# A nanobody against the helical face of a stress responsive A/B barrel protein

The binder covers a mostly helical surface of a bacterial stress responsive A/B barrel domain protein and reaches toward an adjacent strand. This surface combines exposed aliphatic side chains with histidines and a cluster of charged residues.

Target sequence: MPATPSLRHVVLFAFKSDASQEAVDAVVADFGRLPAEIPVIAAYEWGTNVSPEGLNQGFTHCFTLTFASDADRDAYLVHPAHQRFVSTLGSCLERSLVVDYWTRP

Starting nanobody: EVQLVESGGGLVQPGRSLTLSCAASGFTVSKYIMGWYRQAPGKQRELVAAILRDVGEYADSVKGRFTISRDNAKNSIYLQMNSLRPEDTALYYCARIPYLGIGIDDVWGQGTQVTVSS

This is the structural model for those sequences.
Amino acid sequence: MPATPSLRHVVLFAFKSDASQEAVDAVVADFGRLPAEIPVIAAYEWGTNVSPEGLNQGFTHCFTLTFASDADRDAYLVHPAHQRFVSTLGSCLERSLVVDYWTRP
Amino acid sequence: EVQLVESGGGLVQPGRSLTLSCAASGFTVSKYIMGWYRQAPGKQRELVAAILRDVGEYADSVKGRFTISRDNAKNSIYLQMNSLRPEDTALYYCARIPYLGIGIDDVWGQGTQVTVSS
């Protein structure tokens, strides 16, 4: 069991109503390639909303990254691979919501 | 008004060094991701280096040769370019990089030319 907190970087995407499924799938695939290109990503998972409550506010996709430190999170944010990925999002992304937190027992 | 002004470009011989400067006004550089991009003739603009707080990252083609840094007192960022090669010839831009990239690169400088003659 890790004794120290991890940093979670949680990213929620809402896609434009006219975004094709192909474009959405490409974003998911591109995001999923980042862990191989950016070694400071300690863990990566994603999924789509299955909550029945109807409280997702249009956010359909959730991506959770784990970092060992805030310096590693910063390295991820400035990494060229991350910047290339981000540069492609504007054509299909309507909104994003990002929450970073340290894990607590 | 938000502005970025690059300086320090020039003509240099291969193997030499050059330092680019970028002075910012209208905002505080330490609060943002700042970066250097370059565009060679006939090529797309590429990210060369970026800095956030104390962390810098680099394109593979310049790693080990270039260093990005920040001087908060002068509200400026720098690019130290060592061991310059002819393929480093490009117009170099300073940029403020949005965190998520939506509305990307919303502040750019005019660019400073670096020419490395073989």

The structures are computed, and every effect on binding reflects how a structure prediction model rates the interface, with nothing measured. Numbering runs sequentially along each chain and follows no antibody scheme.

At the start, binder I33 in CDR1 and A50 in CDR2 rest on target V78. Binder L52, V55 and E57 cover the surrounding stretch from target A71 to H79, and binder R53 forms a salt bridge with target D74. Framework L47 meets target P80 and Q83, while L100 in CDR3 reaches target S96. Each candidate is made from, and compared with, the best design so far, called the parent.

## CDR3 and the strand edge

The first candidate combines I102P and D106I in CDR3. I102 only grazes target L93, and D106 has no stable contact with the target. The result is a predicted gain, and both substitutions are carried forward. P102 lies against target L93, E94 and R95, binder R53 adds a salt bridge to target D70, and binder L100 meets target V86. Proline may stiffen the loop, or replacing the charge at 106 may change how it folds, but this pair does not separate the two effects.

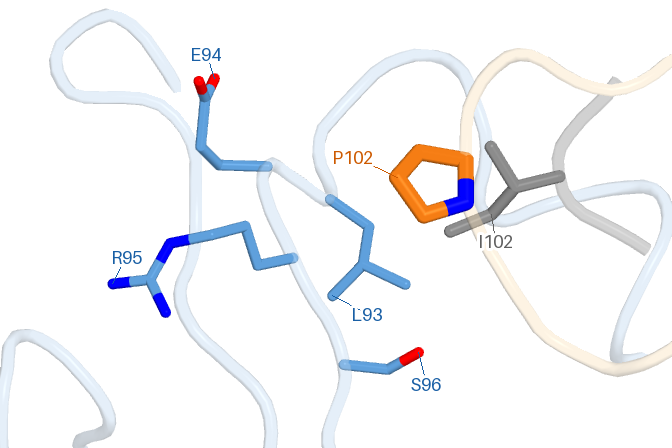
I102P is shown with the old side chain in gray, the new one in orange, and target L93, E94, R95 and S96 in blue. Dashes in these pictures mark polar contacts in a single prediction; the text goes by what most predictions agree on, which may be fewer bonds.

I104M changes a CDR3 residue that makes no lasting contact in this parent. Predicted binding is about the same, so the parent stays. Methionine also finds no steady partner, which may explain the indifference, although binder P102 loses its contacts with target L93 and E94.

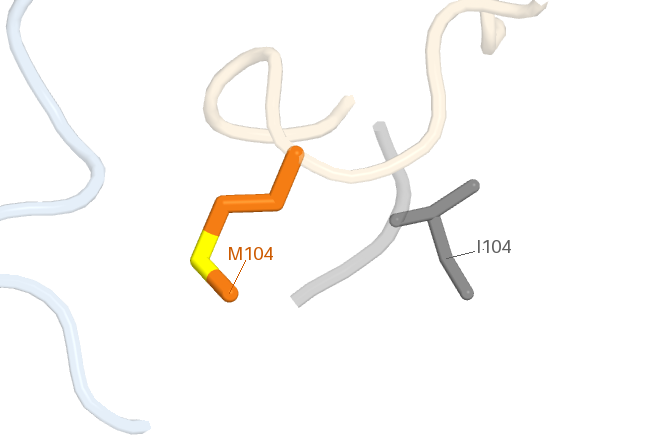
I104M is shown with the old binder laid onto the new pose and no target residue near enough to draw.

P98E replaces a CDR3 proline that likewise lacks a steady target contact. This candidate comes out ahead in the prediction and becomes the parent. E98 does not engage the target itself, but neighbouring Y99 now hydrogen bonds to the backbone of target L77 and leans on H82, while framework Y37 hydrogen bonds to target Q83. Binder R53 loses its bridge to target D70, and binder L100 leaves target F13 and V86. The benefit appears indirect: removing the proline ring may free the backbone to bring Y99 onto the helical face.

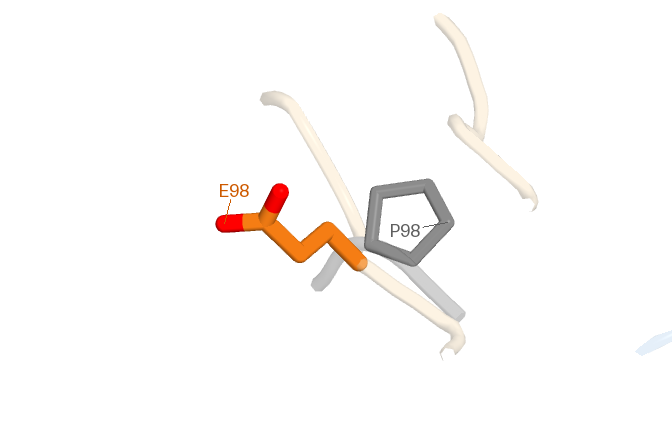
P98E is shown with no target residue close enough to draw.

The next candidate carries R53G, E98R and P102F. In the parent, R53 pairs with target D74 while lying near the like charge of R73, E98 has no steady partner, and P102 rests on target L93 and E94. The combination is predicted to weaken binding and is dropped. Neither G53 nor R98 holds a target contact, whereas F102 touches target L93 and makes a backbone hydrogen bond with G90. The missing salt bridge is a plausible cause, though the charge reversal at 98 or the larger ring at 102 could contribute.

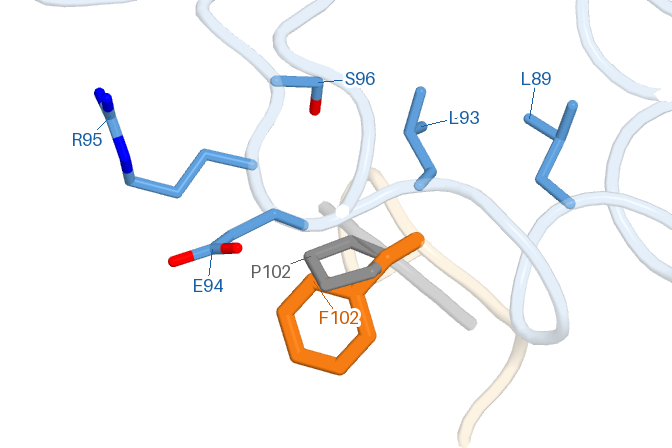
P102F is shown beside target L89, L93, E94, R95 and S96.

P102I restores the starting residue where proline contacts target L93 and E94. The prediction is essentially level, and proline is retained. I102 lies along target L93, E94 and R95, and the backbone of binder G101 hydrogen bonds to target S96, while the bond from binder Y37 to target Q83 disappears. Either nonpolar residue seems adequate here, which hints that D106I mattered in the first candidate.

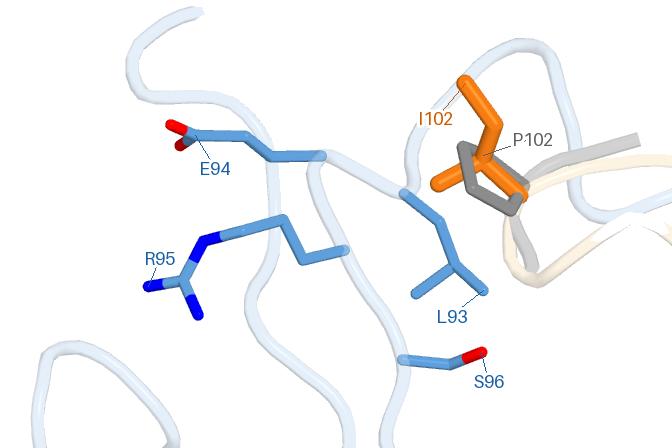
P102I is shown with target L93, E94, R95 and S96.

## The loops around target V78

L52E and G101P alter CDR2 and CDR3 together. L52 sits against target D74 and L77, while G101 brushes target L93 and S96. A large predicted loss follows, and the parent stands. The model cannot place this candidate reliably, so its contacts are unknown. Glutamate would put a negative charge beside target D74, and proline could forbid a backbone shape that glycine allows.

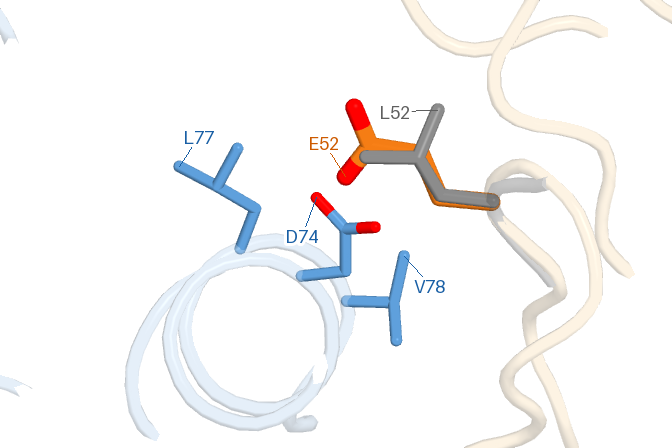
L52E is shown near target D74, L77 and V78, with the variant laid onto the parent's pose.

G56A adds a methyl group where CDR2 lightly touches target V78, and I106D returns aspartate to a position without steady target contact. The pair comes out far behind in the prediction and is discarded. A56 still only skims V78 and D106 gains no partner, so the contacts do not explain the result. Loop conformation may depend on glycine at 56, a hydrophobic residue at 106, or both.

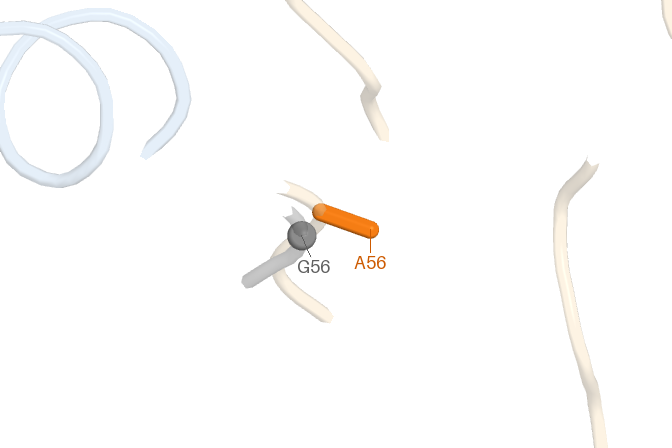
G56A is shown with no target residue within drawing distance.

I33W and E57Y introduce two aromatic rings. I33 contacts target V78, and E57 spans target A75, V78 and H79. Together they are predicted to weaken binding greatly, and neither is kept. W33 reaches target D74 and V78, Y57 shifts to H79 and P80, and binder Y99 picks up target Q83. However, binder L52 loses target D74 and L77, and binder L47 loses Q83. The added bulk probably displaces neighbours that already fit.

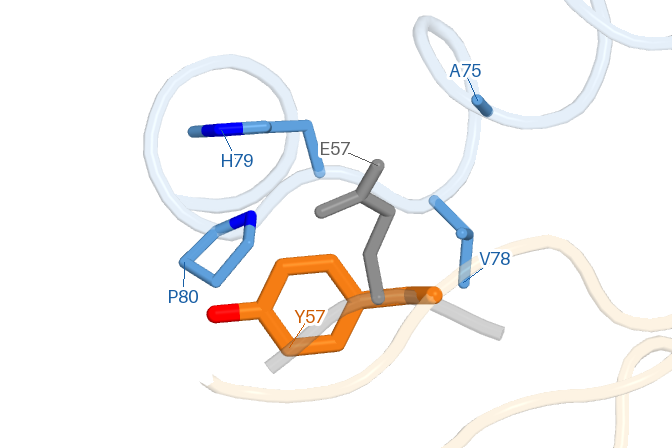
E57Y is shown with target A75, V78, H79 and P80.

Another candidate joins I33L to Y58W and A59V. I33 rests on target V78, while Y58 and A59 make only glancing contact with target P80. The predicted loss is large, and the parent is unchanged. L33 keeps V78, W58 stays marginal, and V59 sits more fully on P80. These contacts offer no clear explanation, though the new shapes might disturb the nanobody's own packing.

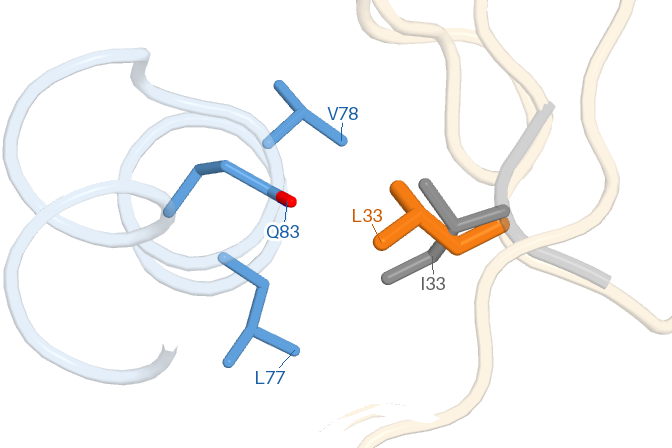
I33L is shown with target L77, V78 and Q83.

I33E, A50V and Y99N involve all three CDRs. I33 and A50 both contact target V78, while Y99 hydrogen bonds to target H82 and the L77 backbone and lies against H82 and V86. This candidate falls far behind in the prediction and is set aside. No dependable pose emerges. A charge against V78, crowding at position 50 and removal of the tyrosine ring are all possible causes.

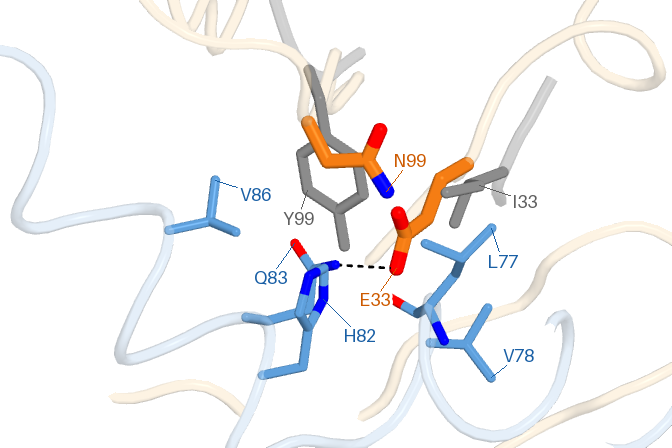
Y99N and I33E are shown with target L77, V78, H82, Q83 and V86.

L52V shortens the side chain that meets target D74 and L77. Predicted binding hardly moves, and leucine stays. V52 keeps D74 and touches target V78 in place of L77. The site therefore seems to accept more than one aliphatic shape.

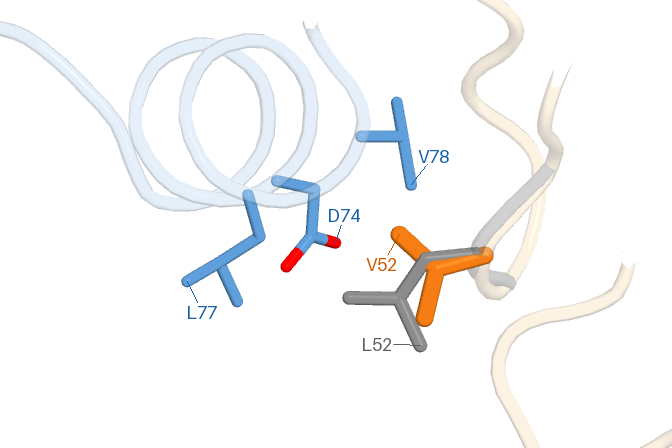
L52V is shown with target D74, L77 and V78.

E57L removes the charge from a residue lying across target A75, V78 and H79. The substitution gives a predicted loss and is not adopted. L57 retains V78 and H79 but misses A75, and binder L47 leaves target Q83. New contacts from binder I33 to target L77 and from binder R53 to target D70 do not compensate. Glutamate's reach and polar tip may suit this site better than a branched hydrocarbon.

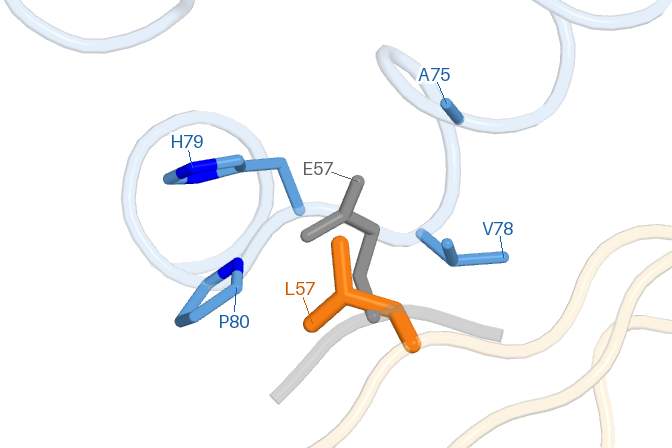
E57L is shown with target A75, V78, H79 and P80.

## CDR3 along the helix and the CDR2 flank

Y58H, Y99N and G103P are tested together. Y58 skims target P80, G103 skims target V86 and G90, and Y99 engages target L77, H82 and V86. The set is predicted to weaken binding sharply and is not carried forward. H58 remains peripheral, while N99 and P103 hold no stable contact. Binder Y37 loses its bond to target Q83, although binder L100 reaches V86. Asparagine is probably too short to replace tyrosine here, but the accompanying substitutions may share responsibility.

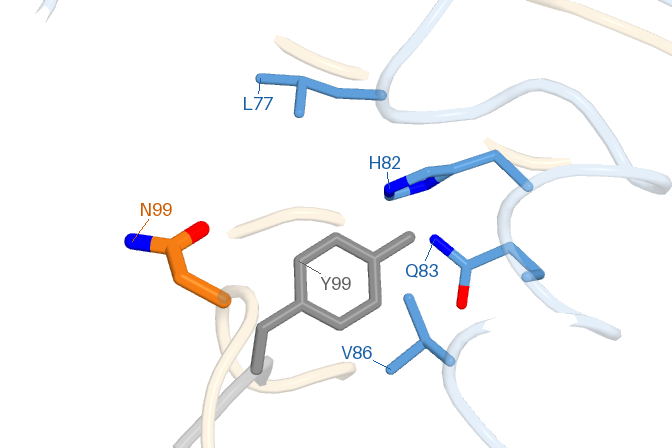
Y99N is shown with target L77, H82, Q83 and V86.

I51R, L100T and I104M form the next candidate. I51 grazes target V78, L100 has no steady contact, and I104 now touches target S87. The combination is predicted to strengthen binding and becomes the parent. R51 stays marginal and T100 unengaged, but M104 extends across target Q83, V86 and S87. Binder R53 regains its bridge to target D70, and binder P102 forms a backbone hydrogen bond with target G90. Flexible methionine may fit the helix well in this setting. Because I104M alone made no difference earlier, any benefit from it likely depends on P98E or its two companions, which may also act independently.

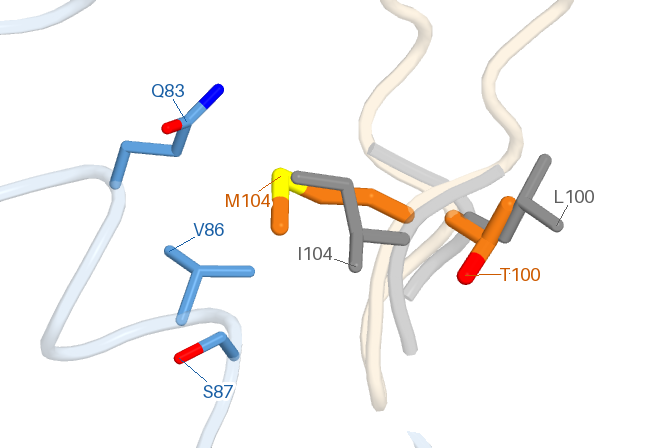
I104M and L100T are shown with target Q83, V86 and S87.

P102A trims a residue that contacts target L93 and E94 and bonds to the G90 backbone. The candidate is about even with the parent in the prediction, so proline remains. A102 makes only faint contacts, and binder R53 loses target D70, but binder G101 gains hydrogen bonds to target S96. These bonds may offset the reduced packing.

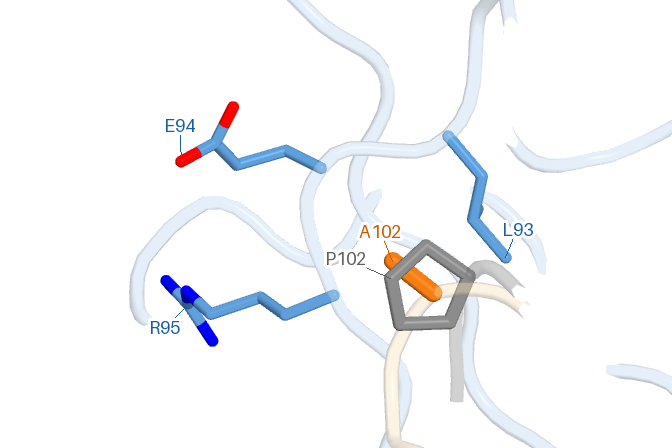
P102A is shown with target L93, E94 and R95.

A50M and L52R lengthen two CDR2 side chains, the first resting on target V78 and the second on target D74 and L77. The outcome is a large predicted loss, and the parent is kept. The model finds no trustworthy binding arrangement. Methionine may not fit where alanine meets V78, and arginine, although it could pair with D74, may be too long or polar beside L77.

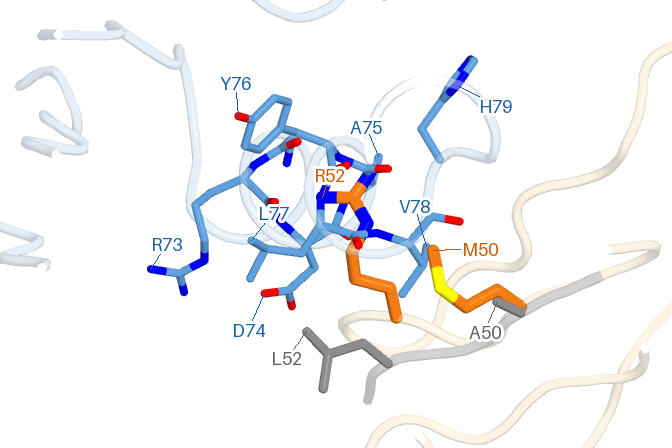
L52R and A50M are shown near target D74, L77, V78 and their neighbours, with the variant laid onto the parent's pose.

## The whole interface

The best design carries I51R, P98E, L100T, I102P, I104M and D106I. It comes out far ahead of the starting nanobody in the prediction, and its interface is modelled with confidence.

Final nanobody: EVQLVESGGGLVQPGRSLTLSCAASGFTVSKYIMGWYRQAPGKQRELVAARLRDVGEYADSVKGRFTISRDNAKNSIYLQMNSLRPEDTALYYCARIEYTGPGMDIVWGQGTQVTVSS

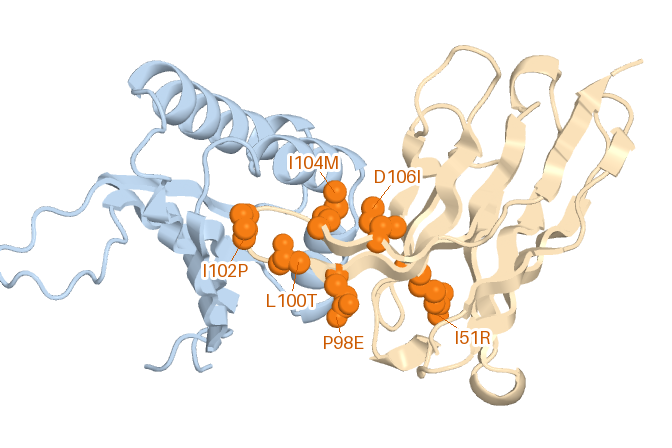
The final complex is shown with the target in pale blue, the binder in pale orange, and side chains that differ from the start as orange spheres.

The predictions favor compact nonpolar residues around target L77 and V78: binder I33, A50, and leucine or valine at 52. Beside them, binder V55 covers target A71, D74 and A75, binder R53 pairs with target D70 and D74, and glutamate is preferred to leucine at 57. Farther along the helical face, binder Y99 supplies a ring and hydrogen bonds near target H82, while binder Y37, L47 and M104 gather around target Q83.

Binder position 102 is permissive, accepting proline, isoleucine or alanine. Positions without direct contacts also deserve attention, since glutamate is favored over proline at 98, and G56 and I106 are best kept as a pair. The predictions argue against added bulk or charge at 33, 50 and 52, loss of the R53 or Y99 side chain, and proline in place of the CDR3 glycines, although each of these cautions rests on candidates with several substitutions.